The target was the regulatory protein PaiA from Staphylococcaceae.

Target sequence: MKIVKVTTDDIKELQTISFRTFDDTFREMNHPDNLKDYLNKAFTYDKLQRELEHPNSYFYFLYDNDKVVGYLKLNVGSAQTEDIASDSLEIERLYILKNYQNYGYGKKLMNFAINFAVDENKKSVWLGVWEKNKKAIEFYKRSGFKKVTEHKFQMGDETQTDIIMAHSLK

Starting minibinder sequence: MNMASAKKVRELMRMFPRERIRSFYEEAGGDKERALELIEQVMEELAEEYELSSEEYLYFLMVGHSVVRKVLNTFN

Structure prediction before any mutation:
Amino acid sequence: MKIVKVTTDDIKELQTISFRTFDDTFREMNHPDNLKDYLNKAFTYDKLQRELEHPNSYFYFLYDNDKVVGYLKLNVGSAQTEDIASDSLEIERLYILKNYQNYGYGKKLMNFAINFAVDENKKSVWLGVWEKNKKAIEFYKRSGFKKVTEHKFQMGDETQTDIIMAHSLK
Amino acid sequence: MNMASAKKVRELMRMFPRERIRSFYEEAGGDKERALELIEQVMEELAEEYELSSEEYLYFLMVGHSVVRKVLNTFN
């Protein structure tokens, strides 16, 4: 098992794993009938190439033998999705294929991300998580993250809450 | 493994309060599926304008679709 940096030579495999992990995620939700059309529009070659070429974003594959079973997207500086903390690393994506979950692979990707932040002299690692995703929140707590803030926002009649969790590195 | 909105997505979602969704419903002549199509077209235009990443796009459209449909279903 190894973790390898993704490059533009890997775009087709990145498309495949991205499509599969997000399809697995959304298929269990109340999704529209045209879910696959949205997935195809989201993971175009051009969009993924732009993301891979961003100097402050880093993608990694997790291999089980020769098979890509998960991936990680890490952001620093201007690639971050919001301004949470100076000198920080954002974990934007941490995904494992459904059939490979519960094998400790999520913990391996998380440890890699934390070590990346330490090696880059970051003061903290942060991520966002939907408040109702209790399984993910518990996993992040066991990984040393704690809630530092939240965002409440309204759409239609619903109030959504996203939790920002962080792990201090010093 | 986790799904959370980015700042951009939260800003975009706030642009669709109940009253705006009702306006689309009225524009569609009370046709809920047509109203949903109009709203989704606007959401896709905003996603392009705000240069949403792949995950931001999916979160916005997927969660937005679910919320908009629920609101439309409350209209008579």
């Amino acid at each position: 098992m190894k973790i390898v940096k993704v490059t533009t030579d890997d775009i087709k495999e990145l498309q495949t794993i991205s499509f599969r992990t997000f399809d697995d995620t959304f298929r269990e939700m109340n999704h529209p009938d045209n879910l696959k059309d949205y997935l195809n529009k989201a993971f175009t070659y051009d969009k993924l190439q732009r993301e891979l070429e961003h100097p402050n974003s880093y993608f990694y594959f997790l291999y089980d033998n020769d098979k890509v079973v998960g991936y990680l997207k890490l952001n620093v500086g201007s690639a971050q999705t919001e301004d949470i903390a100076s000198d920080s690393l954002e974990i934007e994506r941490l995904y494992i294929l459904k059939n490979y979950q519960n094998y400790g692979y999520g913990k391996k990707l998380m440890n890699f991300a934390i070590n990346f932040a330490v090696d880059e002299n970051k003061k903290s690692v942060w991520l966002g998580v939907w408040e109702k995703n209790k399984k993910a929140i518990e996993f992040y707590k066991r990984s040393g993250f704690k809630k530092v803030t939240e965002h409440k926002f309204q759409m239609g009649d619903e109030t959504q809450t996203d939790i920002i969790m962080a792990h201090s590195l010093k | 493994m986790n799904m959370a909105s980015a700042k951009k997505v939260r800003e975009l979602m706030r642009m669709f309060p109940r009253e705006r969704i009702r306006s689309f419903y009225e524009e569609a002549g009370g046709d809920k599926e047509r109203a949903l199509e109009l709203i989704e077209q606007v959401m896709e235009e905003l996603a392009e304008e705000y240069e949403l990443s792949s995950e931001e796009y999916l979160y916005f459209l997927m969660v937005g679709h679910s919320v908009v449909r629920k609101v439309l279903n409350t209209f008579n």

Each effect reported here rests on a predicted complex, so structures and outcomes alike were computed, not measured.

In round 1, the binder underwent M to F at position 1 and K to R at position 7, and its complex was predicted to form about as readily as before. Position 1 hydrogen-bonded to target L94 and N133 through its backbone, which may explain why a different side chain was tolerated. Binder K7 had rested against target E82, whereas R7 only grazed T81 and E82. The starting design remained the template, the best design so far and the base for further mutations.

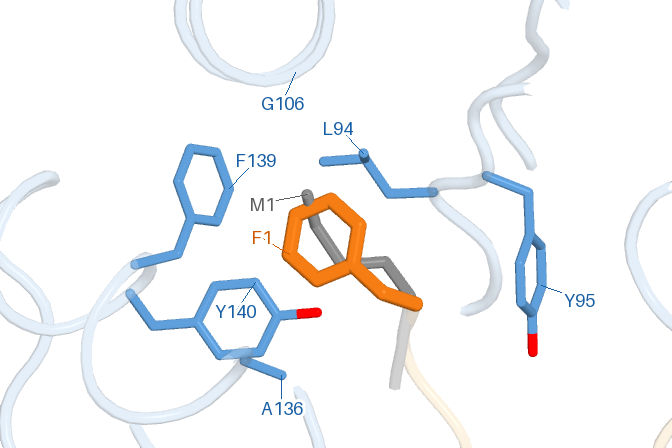
M to F at position 1 near target L94, Y95 and Y140, with the old side chain gray, the new one orange and target residues blue. In every panel, a dashed line is a polar contact in that particular model; the text counts only contacts that most of the models share.

Round 2 combined R to K at position 14 with S to E at position 66, and all told the variant was predicted to bind much like the template. The shorter lysine stayed against target F153 but lost arginine's hydrogen bond to the backbone of target K152. Position 66 traded a faint touch on target N30 for contact with P32. Loss and gain may have offset each other, and neither mutation was kept.

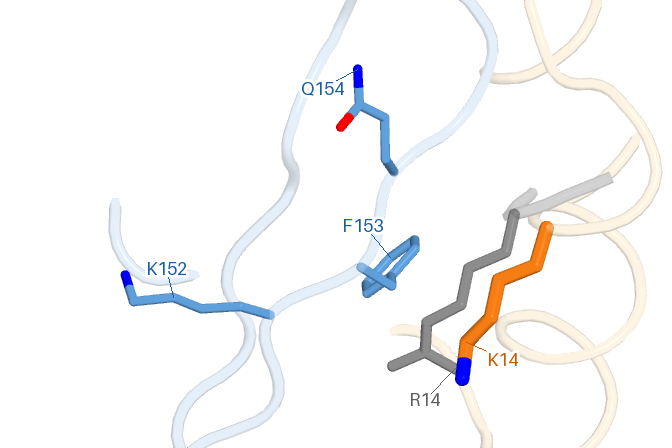
R to K at position 14, beside target K152, F153 and Q154.

Once round 3 had introduced E to M at position 55 and Y to F at position 59, predicted affinity was essentially unchanged. Binder E55 had formed a salt bridge with target R93 and a hydrogen bond with Y95, but lay near the like charge of E92. Methionine instead nestled among target F22, F43, R93 and Y95, so packing and relief from repulsion perhaps repaid the lost polar bonds. Binder F59 made no stable contact, and the template stood.

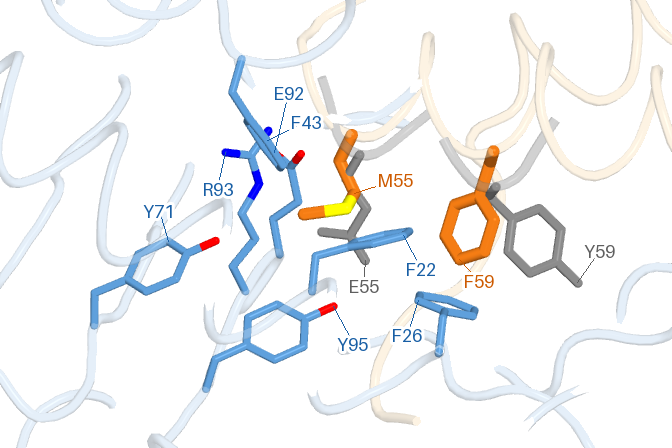
E to M at position 55 and Y to F at position 59, with target F22, F43, E92, R93 and Y95.

Round 4 brought L to Y at position 61 and K to Y at position 70: by prediction, a poorer binder than the template. Binder Y61 added a hydrogen bond to the existing contact with target Y38. However, the neutral Y70 could not replace lysine's salt bridge with target E158, and binder M43 left target M155. Those losses plausibly outweighed the new bond.

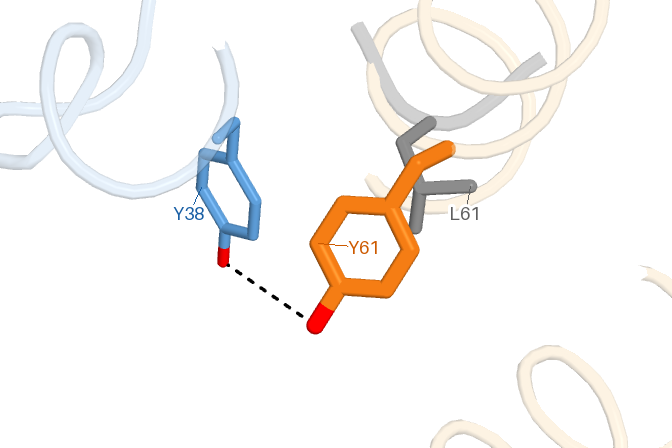
L to Y at position 61, next to target Y38.

The binder of round 5 carried K to R at position 7, L to F at position 52 and E to Q at position 55, and it roughly matched the template in predicted binding. Binder R7 had no lasting contact, while the backbone of F52 bonded to target K47. Glutamine replaced the salt bridge to target R93 with a hydrogen bond and removed the like charge beside E92. Again a charge at position 55 seemed dispensable, though nothing was carried forward.

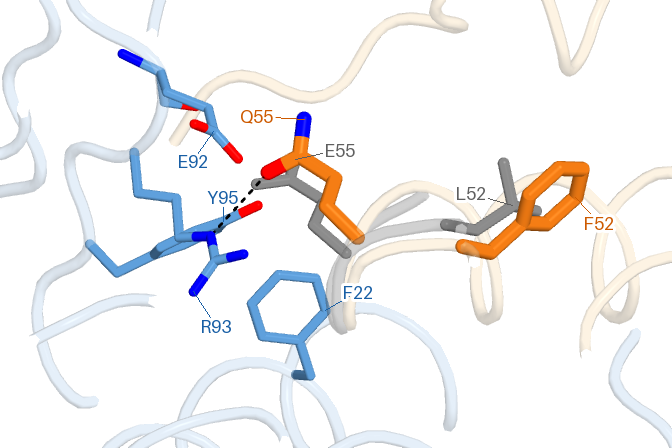
E to Q at position 55 and L to F at position 52, with target F22, E92, R93 and Y95.

When the binder underwent M to E at position 1, A to L at position 4 and E to Y at position 44 in round 6, its complex was predicted to form less readily. Position 1 lost its backbone bonds to target L94 and N133 and lay against Y95. The larger L4 met target E92 and G128, leaving V129 and D162. Binder Y44 leaned on target Y38 and K41 but gave up the salt bridge to the latter. Any of these changes could have been responsible.

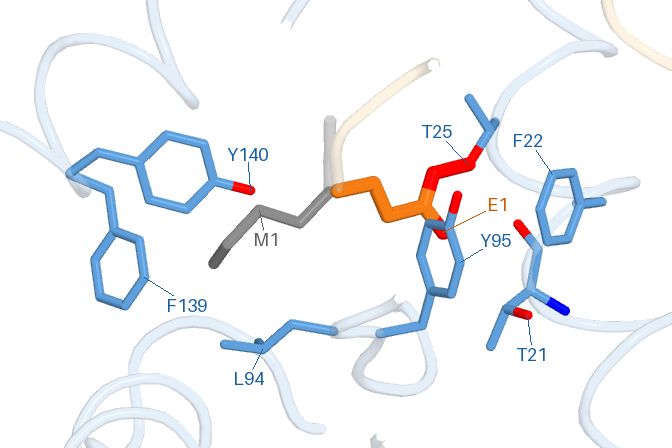
M to E at position 1, with target F22, L94, Y95 and Y140.

All told, the round 7 variant, with R to L at position 10 and S to N at position 54, was predicted to bind more weakly. It could not be placed reliably on the target, so its new contacts were unknown. In the template, R10 had made a salt bridge with target E82 and a hydrogen bond with H151, neither possible for a leucine side chain. Binder S54 had fitted against target A42, F43 and E51, where asparagine may have been too large.

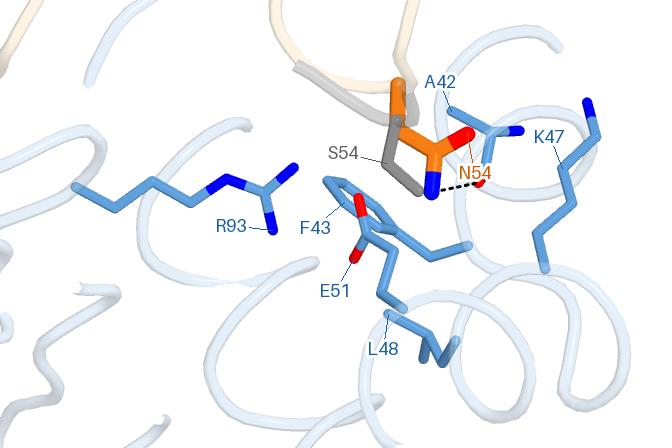
S to N at position 54, with target A42, F43 and E51.

Once S to G at position 54 and V to I at position 67 were in the sequence, in round 8, predicted affinity was higher. Glycine, early in the binder's fourth helix, gave up serine's side-chain contacts and kept only the backbone bond to target E51. Isoleucine lay against target M155, as valine had. The contacts did not explain the gain. Both mutations entered the template.

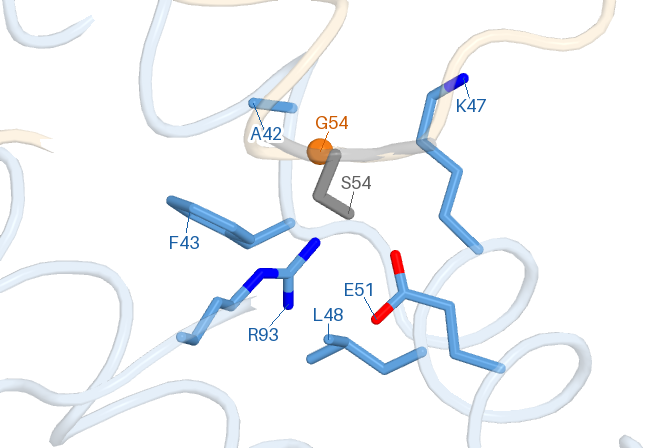
S to G at position 54, with target A42, F43, K47 and E51.

Round 9 put M to A at position 13 and E to D at position 55 in the binder: an expected step down in binding from the new template. Binder A13 still met target F153 and M155, and D55 kept glutamate's partners, including the salt bridge to target R93 and the unfavorable neighbor E92. The shorter side chains may have fitted less snugly, but the contacts gave no clear cause.

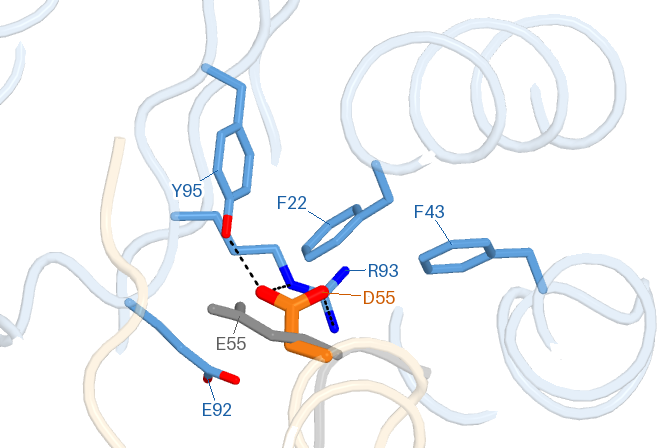
E to D at position 55, with target F22, E92, R93 and Y95.

Carrying E to L at position 40 and M to V at position 62, the binder of round 10 far outperformed the template in predicted binding. Position 40 lost its hydrogen bond to target Y38, and binder H65 gained one to that same residue. The compact V62 retained target F26, L35 and Y38 but dropped methionine's contact with H31. Binder S66 also bonded to the backbone of target N30, and binder I67 reached target E158, suggesting that the fourth helix had seated better. This pair joined the template.

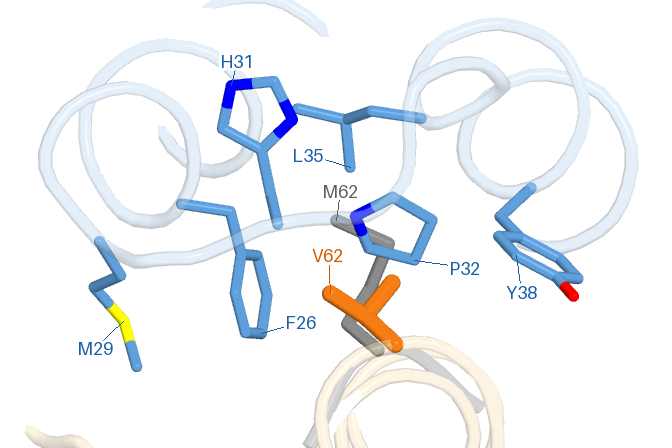
M to V at position 62, with target F26, H31, L35 and Y38.

In round 11, the binder underwent H to V at position 65 and I to L at position 67, and its complex was expected to form far less readily. Histidine had lain against target P32 and Y38 and hydrogen-bonded to the latter, whereas valine only brushed Y38. Binder V62 also lost target L35, and binder S66 lost its bond to target N30. Since L67 kept target M155 and E158, position 65 seemed the likelier cause, though it was not tested alone.

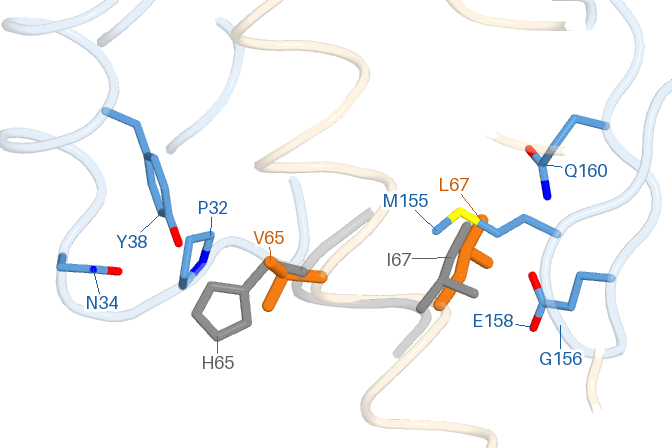
I to L at position 67 and H to V at position 65, with target P32, Y38, M155 and E158.

Round 12 paired G to F at position 54 with I to V at position 67, and overall the variant was predicted to bind far more weakly. Phenylalanine kept the backbone bond to target E51 and reached S18 and L48, but binder Y57 lost target Y38 and binder E56 came near the like charge of target E92. The ring may have displaced the helix. The shorter V67 also lost target E158, so the cost could have been shared.

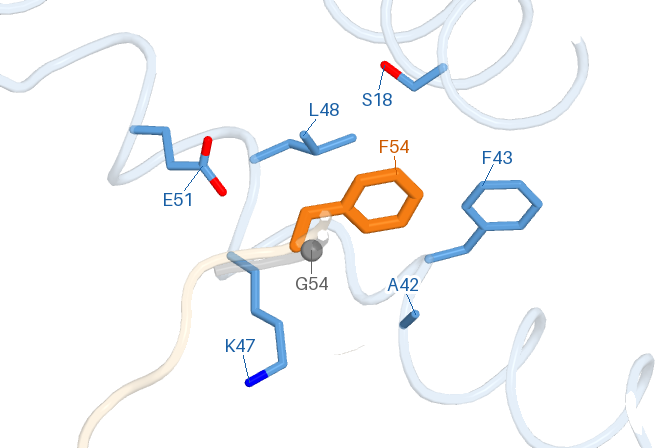
G to F at position 54, with target S18, L48 and E51.

Once round 13 had installed R to A at position 18 and G to L at position 54, computed affinity was much lower. Alanine forfeited the salt bridge with target D157, although it met G156 and bonded to its backbone. Leucine pressed against target A42, F43, K47, L48 and E51, while nearby binder L52 lost its backbone bond to target K47. Crowding at position 54 was again a plausible reading, alongside the lost charge pair.

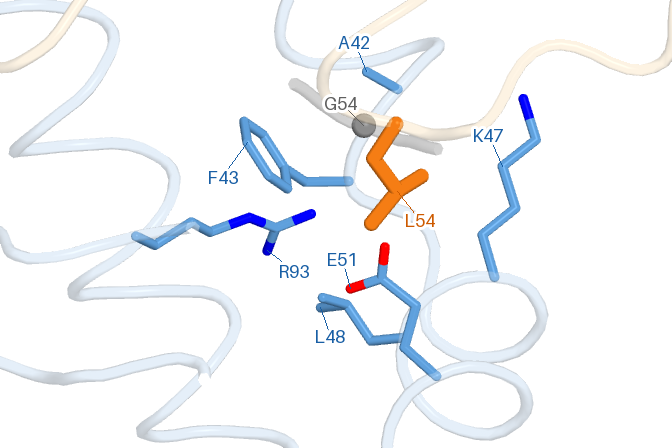
G to L at position 54, with target A42, F43, K47, L48 and E51.

Round 14 brought M to R at position 13, Y to W at position 57 and Y to F at position 59: by prediction, a weaker binder than the template. Binder R13 added a hydrogen bond to target Q160, W57 kept tyrosine's partners, and F59 settled against target F22 and F26. Binder S5 lost its side-chain bond to target D162, but the contacts offered no convincing explanation for the decline.

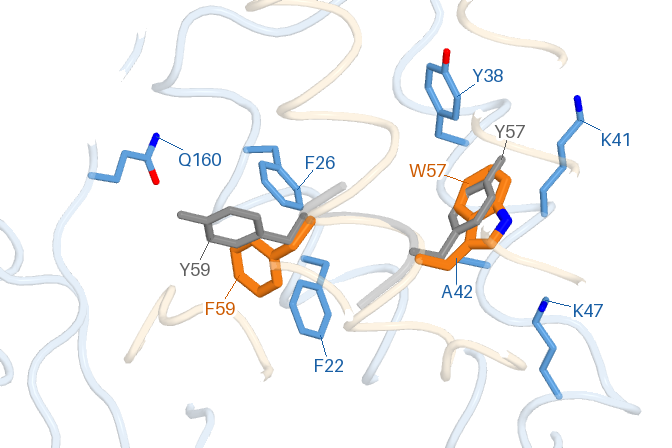
Y to W at position 57 and Y to F at position 59, with target F22, F26, Y38, K41 and A42.

The binder of round 15 carried N to I at position 2, R to Y at position 18 and Y to W at position 57, and it fell short of the template in modelled binding. Isoleucine lost asparagine's hydrogen bond to target Y140, while gaining contact with R93 and a backbone bond to Y95. Binder Y18, like alanine earlier, exchanged the salt bridge with target D157 for contact with G156. Binder W57 again kept its partners. The lost polar bonds were reasonable suspects, although tryptophan had also appeared in the previous decline.

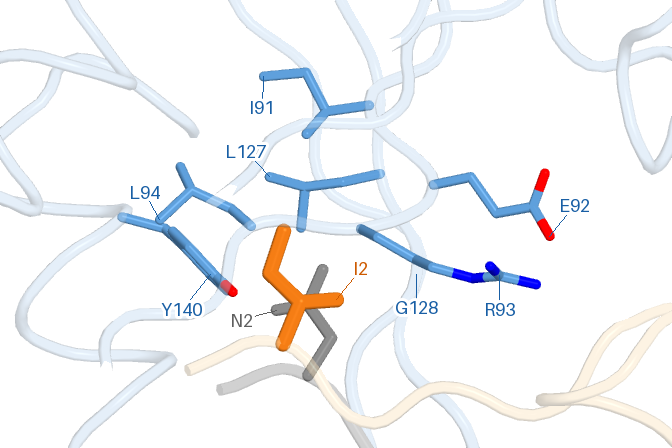
N to I at position 2, with target R93, G128 and Y140.

When the binder underwent S to A at position 5, L to A at position 58 and L to M at position 61 in round 16, its complex was predicted to form more readily. Binder A5 lost serine's side-chain bond to target D162, kept the backbone bond and gained target F153. Binder L58 had touched target F22, F26, Y38, L39, A42 and F43, of which alanine retained only F26. Binder M61 stayed on target Y38, and binder M3 shifted from target M29 to F22. Less bulk may have eased the fit, though the contacts alone did not account for the gain. These mutations were all kept.

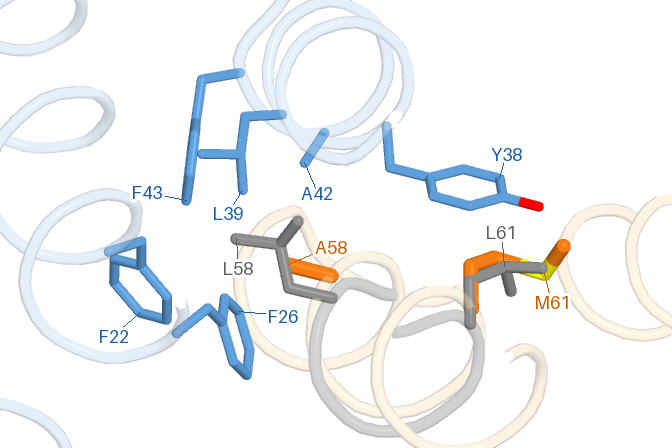
L to A at position 58 and L to M at position 61, with target F22, F26, Y38 and F43.

The round 16 design was the best overall, combining the mutations of rounds 8, 10 and 16, and it was predicted to bind far better than the start.

Final sequence: MNMAAAKKVRELMRMFPRERIRSFYEEAGGDKERALELILQVMEELAEEYELSGEEYAYFMVVGHSIVRKVLNTFN

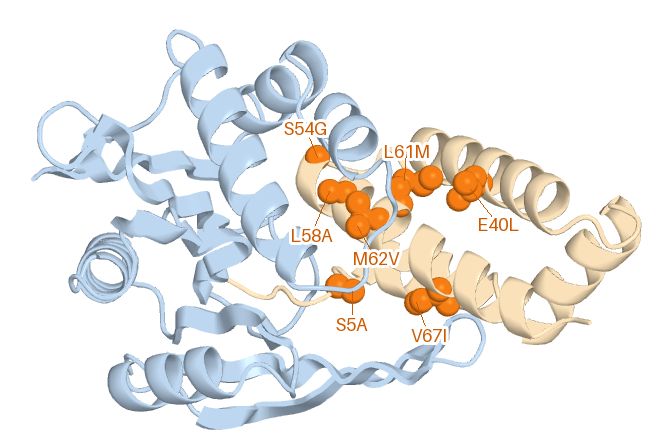
The whole final complex, with the target pale blue, the binder pale orange and side chains that differ from the start as orange spheres.

Because mutations always came in groups, the preferences at single positions remained inferences. In the confidently predicted final interface, the binder's fourth helix covered the nonpolar surface around target F26, L35 and Y38. Along that helix the predictions favored compact residues at G54, A58 and V62, with Y57 and M61 against target Y38 and H65 hydrogen-bonded to it. Position 55, facing target R93, tolerated glutamate, glutamine or methionine. Nonpolar binder residues M13, F16, M43 and I67 gathered around target M155, while near the binder's N terminus M3 met target F22 and F26, and the small A4 and A5 lay by target D162.

The predictions also favored keeping the salt bridges from binder R10, R18, E44 and K70 to target E82, D157, K41 and E158, respectively. They disfavored variants that removed these charges, replaced H65 with valine, placed tryptophan at position 57 or put a bulky side chain at position 54. On the whole, they favored a compact nonpolar face supported by well-placed hydrogen bonds and complementary charges.